A phenylalanine juts from a helix of the target, a DJ-1/PfpI family protein from Levilactobacillus, beside a run of aliphatic side chains bordered by charged ones. Here a helical minibinder of 91 residues is edited against that surface. Every structure and outcome below is a model's prediction, untested by experiment.

The target: MKQALVMLYPGFCYFEVAALTEILAFKEDEWTVTTVGADRQNYLGEDGLQVLAEKSFSQVDPLAVDLMILPGIDNYHVPLADSRNVAFLRQLNTASRPNYCGNVQLTSIVGQGRVIRSDPIYRWPL

The starting binder: MSEEEELKKKAEEILERAARGDKEALDEVGDIMEMNPDEENIKFAKALLDYLVKKMGGDKVELIKEFADDPENLVKAVKILIQLFLHRASR

A model of the two together, with the target as the first chain:
């Protein structure tokens, strides 16, 4: 059984989470999907809906993660300013080295690029 | 120009124009939302997926392809990702 995590943070794009997890559901007999956050709490999405982080980062086995979804976010400074988010991504990259999907600024921390850019070109390009 | 390259160019043109709100391109997206997974549509769906993954980030390519491993799932995934792409364009 493969493990997918969805990282939550204030202002996340709910629609991206819904779209990607629906695609994961094509293989629900092969994949488990878990929402995670720095705290085990509800996180307010950019459109006003809340999603519960089922686990905090401390409740995740970093050796057993196959996919990390990093939802889009307009104010990407919010998740990057929380050192627990950055520390968790670095921990996963050292431990399981999962595939990453989502926000380019966050994925650049774990090896797609060595420099975090604040330039709009690194937002989802729309 | 190969058939594959022509389909990629067509996919890019439709989605770029739709992202800008072009009415004819949005009508063409409507046709895409009704497409069935026949042989020709599968080729077009692959071209659409290639563009969408490029726009959404490189690592998404391998992950989305893993989940879109049969014709019905491929077409369904492309339809979902187009909606996501256009949603982000509206913001």
């Amino acid at each position: 059984m493969k493990q997918a995590l969805v990282m939550l943070y204030p202002g996340f794009c709910y629609f991206e989470v819904a779209a990607l997890t629906e695609i994961l559901a094509f293989k629900e007999d092969e994949w488990t999907v878990t929402t995670v956050g720095a705290d085990r709490q509800n996180y307010l999405g950019e459109d006003g809906l809340q999603v519960l982080a089922e686990k905090s980062f401390s409740q995740v086995d970093p050796l057993a993660v196959d996919l990390m979804i990093l939802p889009g976010i307009d104010n990407y400074h919010v998740p990057l300013a929380d050192s627990r988010n950055v520390a968790f991504l670095r921990q996963l990259n050292t431990a399981s080295r999962p595939n990453y999907c989502g926000n380019v600024q966050l994925t650049s921390i774990v090896g797609q690029g060595r420099v975090i850019r604040s330039d709009p070109i690194y937002r989802w390009p729309l | 120009m190969s058939e594959e390259e022509e389909l990629k160019k067509k996919a890019e043109e439709i989605l770029e124009r739709a992202a800008r709100g072009d009415k004819e391109a949005l009508d063409e997206v409507g046709d895409i939302m009704e497409m069935n997974p026949d042989e020709e549509n599968i080729k077009f769906a692959k071209a659409l997926l290639d563009y969408l993954v490029k726009k959404m980030g490189g690592d998404k390519v391998e992950l989305i392809k893993e989940f879109a491993d049969d014709p019905e799932n491929l077409v369904k995934a492309v339809k979902i990702l187009i909606q996501l792409f256009l949603h982000r364009a509206s913001r």

The binder's fourth and fifth helices lie across target Ile23, Leu24 and Phe26, with salt bridges around the edges. Each mutant is made from, and compared with, the baseline: the best design so far.

## K55Y/K60M

What happens when lysines on the binder's third and fourth helices become tyrosine and methionine? The mutant is predicted to improve binding. Lys55 had no stable partner, whereas Tyr55 rests on target Pro125. Met60 keeps the lysine's contact with target Cys101 and adds Leu20, as the binder settles into a new position. Uncharged side chains plausibly suit these nonpolar neighbors better. Both edits enter the baseline.

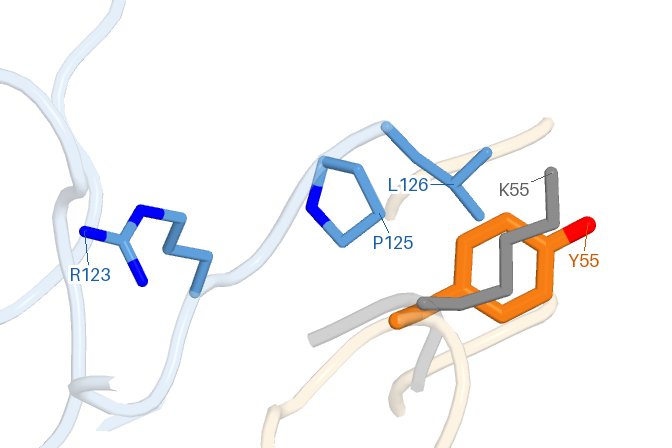
K55Y near target Arg123, Pro125 and Leu126, with the old side chain gray, the new one orange and target residues blue. Here and below, any dashes link polar atoms that lie close in one sampled model; a bond that most other predictions lack is treated as absent in the text.

## D59E/A77L

Do a longer acid on helix 4 and a leucine on helix 5 make a difference? The pair is predicted to be neutral. Binder positions 59 and 77 only grazed the target before; now Glu59 meets target Trp124 and Leu77 meets Ile23. But the binder moves, and its Tyr55 and Leu81 lose their contacts, perhaps cancelling the gains. The baseline stands.

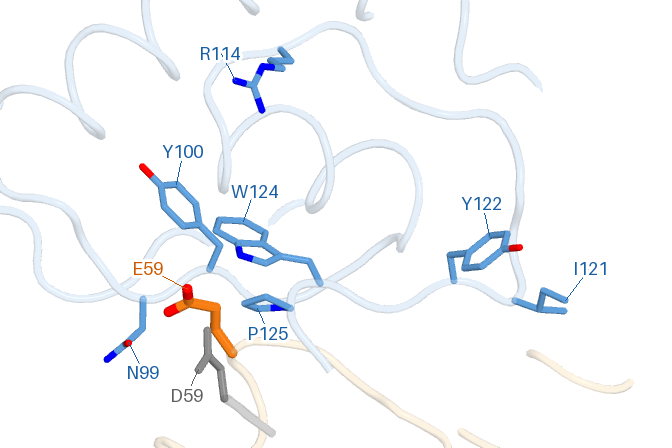
D59E with target Tyr100, Arg114, Ile121 and Trp124.

## M60F/L63F

How do two phenylalanines fare on helix 4? This mutant scores above the baseline. Binder Leu63 only brushed target Leu67, but Phe63 spreads over Leu20, Ile23, Leu24 and Leu67. Phe60 retains target Cys101 and gives up Leu20, while binder Tyr55 leaves Pro125 as the complex rearranges. Better filling of the aliphatic patch is a likely explanation, though the edits are not separated. Both are carried forward.

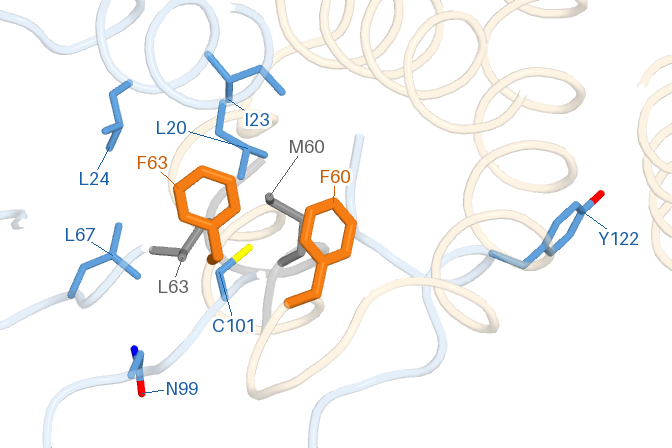
L63F and M60F with target Leu20, Ile23, Leu24, Leu67 and Cys101.

## E62Y/D70F

What if two binder acids, on helix 4 and the following loop, turn aromatic? Predicted binding is essentially unchanged. Tyr62 leans on target Asn99, which the glutamate hardly reached, and Phe70 merely skims target Leu126, as the aspartate did. These rings seem to find little to bury themselves against. Neither is kept.

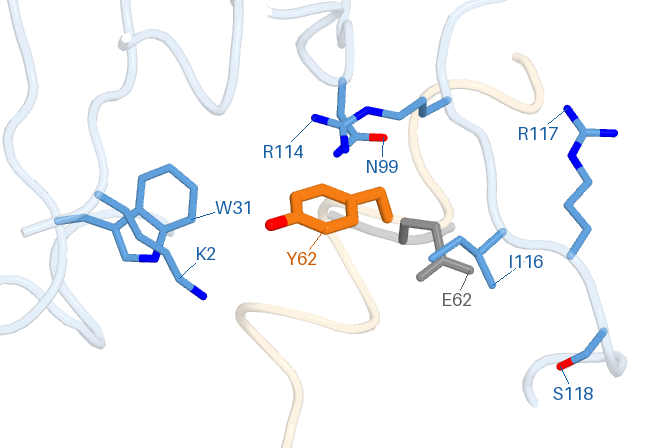
E62Y with target Asn99, Ile116, Arg117 and Ser118.

## D69E/L74K

And a longer acid in that loop, with a lysine on helix 5? The combination is predicted to be strongly deleterious. Binder Asp69 formed a salt bridge with target Lys27, and Leu74 lay against target Leu126. In the displaced binder, neither replacement has a lasting partner. Keeping the charge does not guarantee the bridge, although losing the leucine could matter just as much.

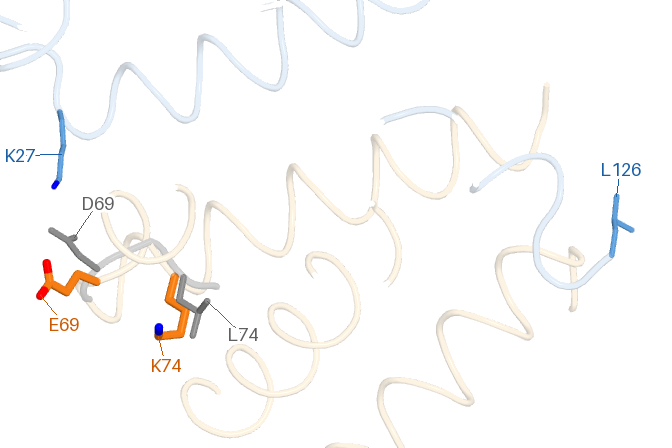
D69E and L74K with target Lys27 and Leu126.

## F67H/N73Q

What comes of a histidine on helix 4 and a longer amide on helix 5? The mutant scores far below the baseline. Binder Phe67 spanned target Ile23, Leu24, Lys27 and Trp31. His67 keeps the last two and hydrogen-bonds to Trp31, but lets go of the aliphatic pair. Gln73 stays on target Phe26 and adds a hydrogen bond to its backbone. The new polar bonds apparently cannot repay the lost nonpolar burial.

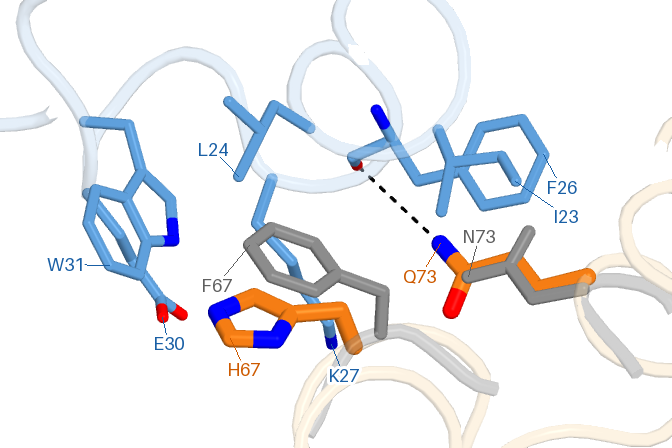
F67H and N73Q with target Ile23, Leu24, Phe26, Lys27 and Trp31.

## K76S/L81I

How does helix 5 take a serine and an isoleucine? The result is expected to be a weaker binder. Ser76 still touches target Phe26 and Ile81 still touches Ile23, so the local contacts leave the drop unexplained. The binder does move, and its Arg91 loses a salt bridge with target Asp47. Serine may also cover less of the ring than lysine did.

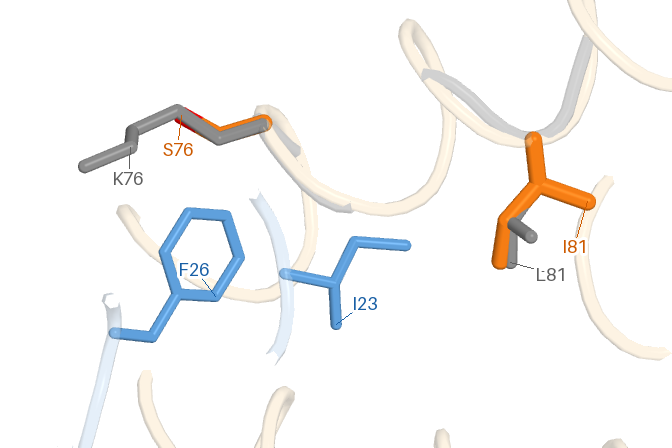
L81I and K76S with target Ile23 and Phe26, the old binder laid onto the new pose.

## E4K/F67K

What do lysines on helices 1 and 4 do? They are predicted to impair binding severely. Binder position 4 loses its contact with target Tyr122. Lys67 abandons all of the phenylalanine's packing, pairing with target Glu30 while sitting near the like charge of Lys2. Together with the histidine mutant, this suggests that position 67 needs a nonpolar side chain.

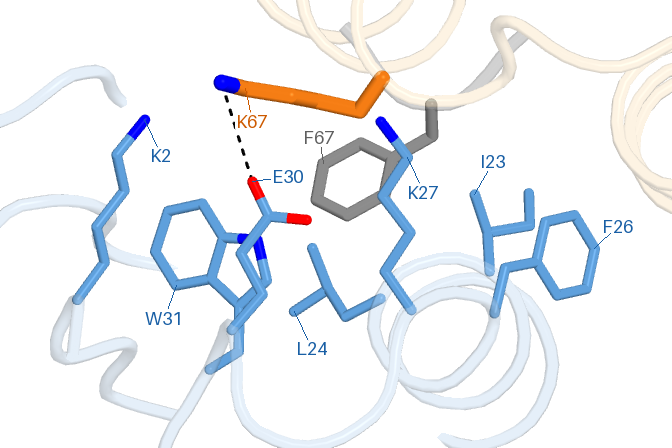
F67K with target Lys2, Ile23, Leu24, Lys27, Glu30 and Trp31.

## K76R/A77L

What about arginine and leucine side by side on helix 5? This pair is predicted to be beneficial. Arg76 lies on target Phe26 as the lysine did, and its flat guanidinium group may suit the ring better. Leu77 reaches target Ile23, which alanine scarcely touched, while binder Leu81 loses that contact. A77L appeared earlier in a neutral mutant, but with another partner and baseline, so the credit stays shared. Both edits join the baseline.

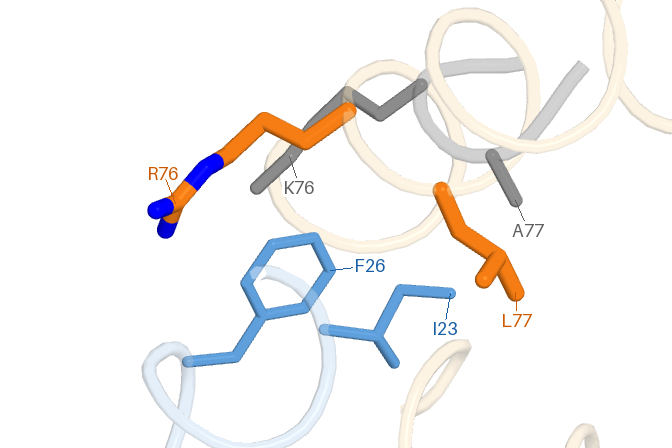
K76R and A77L with target Ile23 and Phe26.

## N73K/R76L

What follows from a lysine at 73 and a leucine at 76? The mutant is far inferior by the score. Both residues still contact target Phe26, and Lys73 adds a hydrogen bond to its backbone. Yet the binder shifts, taking its Phe63 off target Leu24 and its Glu66 off Lys27. The cost may lie in this disturbance of the neighboring helix.

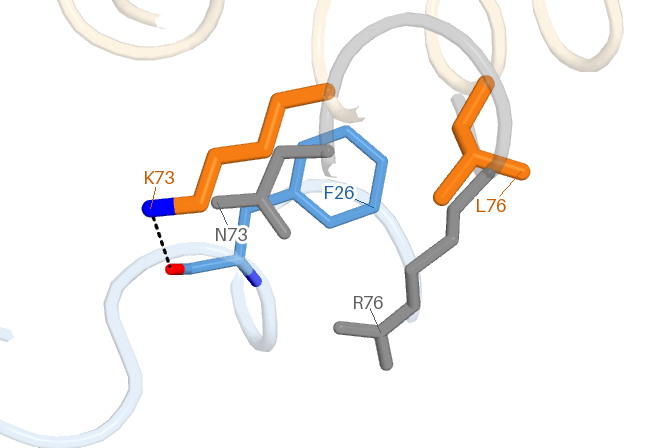
N73K and R76L with target Phe26.

## G57S/I64V

Do small changes in the loop before helix 4, and within that helix, matter? They are predicted to impair binding. Unlike the glycine, Ser57 contacts target Ile121, including a hydrogen bond between backbones. Position 64 has no regular partner either way. The binder gains contacts with target Trp124 and Pro125, but its Glu66 loses the salt bridge to Lys2, apparently a poor trade.

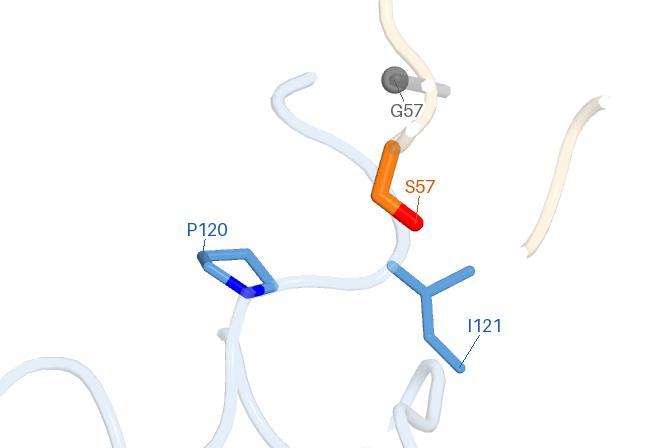
G57S with target Pro120 and Ile121, the old binder laid onto the new pose.

## E4R/F60M

What if helix 1 gains an arginine and position 60 returns to methionine? The mutant scores level with the baseline, which stays. Binder position 4 is clear of the target before and after. Phe60 by now only grazes target Leu20, and Met60 touches Cys101, Ile121 and Tyr122 to no evident benefit. This hints that Phe63 mattered more in the earlier double phenylalanine mutant.

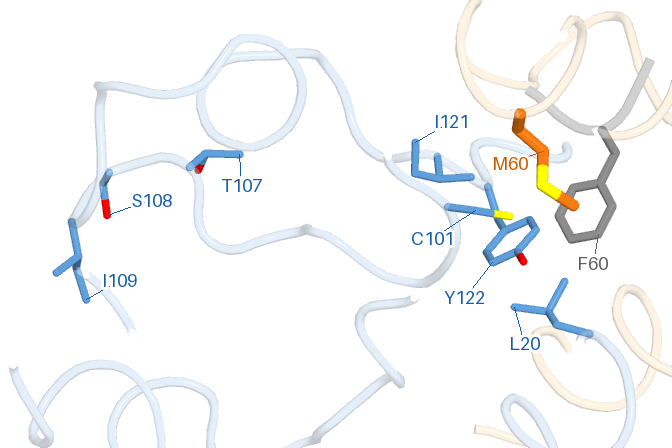
F60M with target Leu20, Cys101, Ile121 and Tyr122.

## G57S/E62D

How does the loop serine fare alongside a shorter acid on helix 4? A much weaker binder is expected. Ser57 again bonds to the backbone of target Ile121, and neither acid at 62 holds a contact. Binder Leu52 and Tyr55 engage target Trp124 and Arg123, while Glu66 loses its bonds to Lys2 and Trp31. Both serine mutants thus seem to draw the binder toward the target's tail at Glu66's expense.

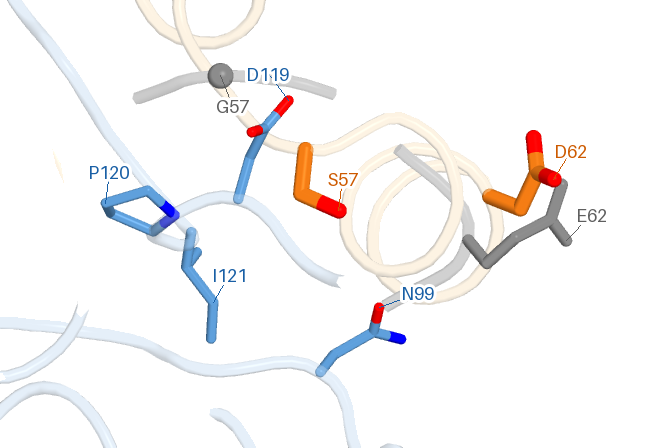
G57S and E62D with target Asn99, Pro120 and Ile121, the old binder laid onto the new pose.

## F60K/N73D

What is the effect of charges at binder positions 60 and 73? The mutant scores below the baseline. Lys60 swaps a glancing contact with target Leu20 for one with Gln112, and Asp73 remains against Phe26. The binder again slides, parting its Phe63 from target Leu24. An acid may also be a poor neighbor for an aromatic ring, though either edit could be responsible.

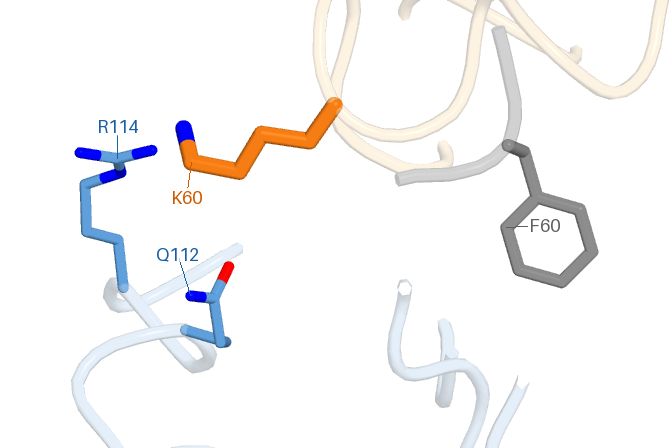
F60K with target Gln112 and Arg114, the old binder laid onto the new pose.

## D69E/R76W

What happens with glutamate at 69 and tryptophan at 76? The pair is predicted to be highly deleterious. The old residues held target Lys27 and Phe26, respectively, but the mutant cannot be placed reliably on the target, so its contacts explain nothing. D69E has now appeared in two steep drops, which casts suspicion on it without clearing the bulky tryptophan.

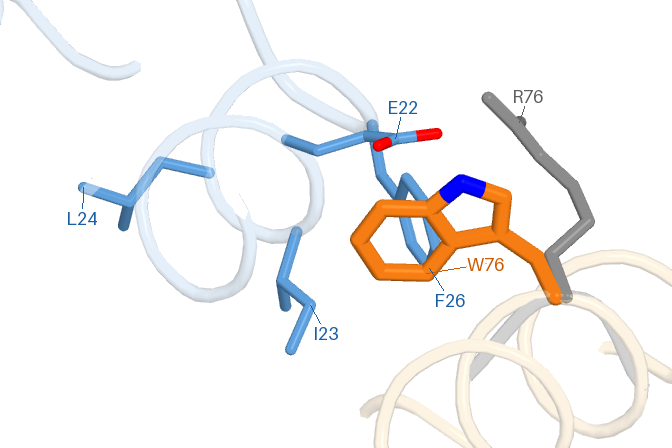
R76W with target Glu22, Ile23, Leu24 and Phe26, the mutant laid onto the earlier design's pose.

## I80L/R91L

How do leucines fare on helix 5 and at the binder's last position? Predicted binding falls sharply. Ile80 fitted against target Ala19, Glu22, Ile23 and Phe26, and Leu80 misses Ala19. Arg91 formed salt bridges with target Glu46 and Asp74, which leucine cannot make, and Leu91 finds no other partner. Both the altered shape and the lost charge are plausible causes.

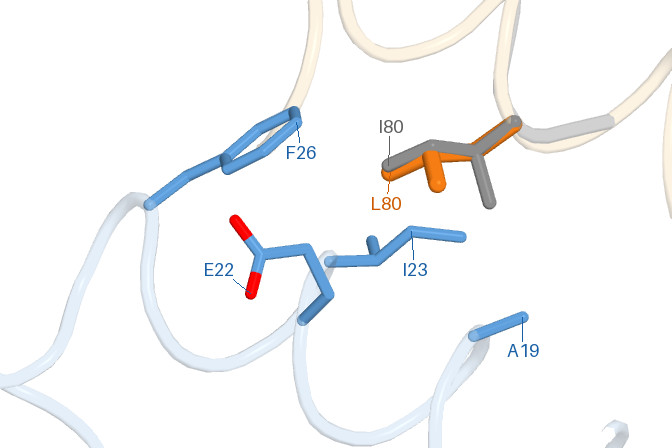
I80L with target Ala19, Glu22, Ile23 and Phe26, the old binder laid onto the new pose.

## E66A/N73L

What if two polar binder residues, on helices 4 and 5, become nonpolar? This mutant scores far below the baseline. Glu66 paired with target Lys2 and hydrogen-bonded to Trp31, whereas Ala66 just brushes Lys27. Leu73 has less contact with target Phe26 than asparagine had. Binder Phe67 also slips off Leu24 and Trp31, and Asp69 loses its salt bridge, suggesting that the polar rim helps position the core.

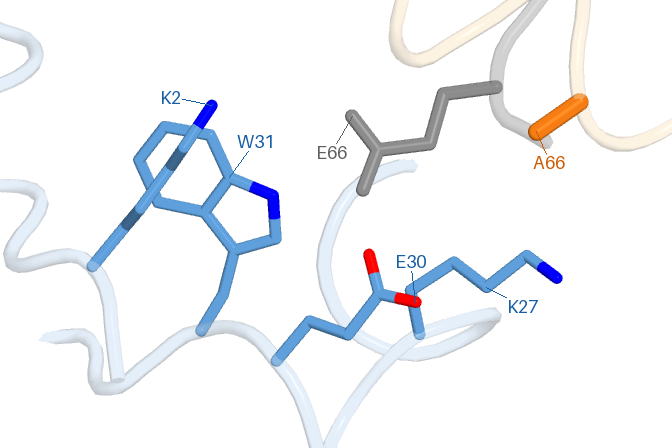
E66A with target Lys2, Lys27, Glu30 and Trp31.

## The final design

The best design is the baseline set by K76R/A77L. It carries K55Y/K60F/L63F/K76R/A77L, scores far above the start and has a confidently predicted interface.

Its sequence: MSEEEELKKKAEEILERAARGDKEALDEVGDIMEMNPDEENIKFAKALLDYLVKYMGGDFVEFIKEFADDPENLVRLVKILIQLFLHRASR

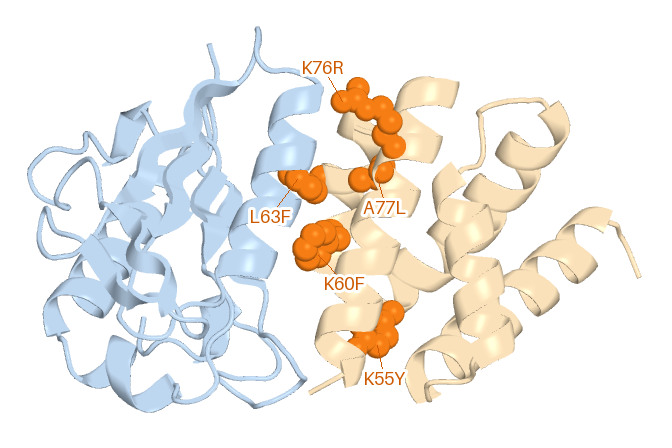
The final complex, with the target pale blue, the binder pale orange and side chains that differ from the start as orange spheres.

## What this target wants

The predictions favor a nonpolar core on target Ile23, Leu24 and Phe26, supplied by binder Phe63, Phe67, Leu77 and Ile80. Binder Asn73 and Arg76 flank the target's phenylalanine, while Leu84 and His87 extend the interface to target Phe15.

Around that core, they favor matched charges: binder Glu66 with target Lys2, Asp69 with Lys27, Arg88 with Glu16, and Arg91 with Glu46 and Asp74. Binder position 60 appears to accept either methionine or phenylalanine.

They disfavor polar residues at binder position 67, a longer acid at 69, replacing Asn73, and stripping the charge from 66 or 91, though each was tried only alongside another edit. Extra contacts with the target's tail seem not to pay when they pull the binder away from the core and its charged rim.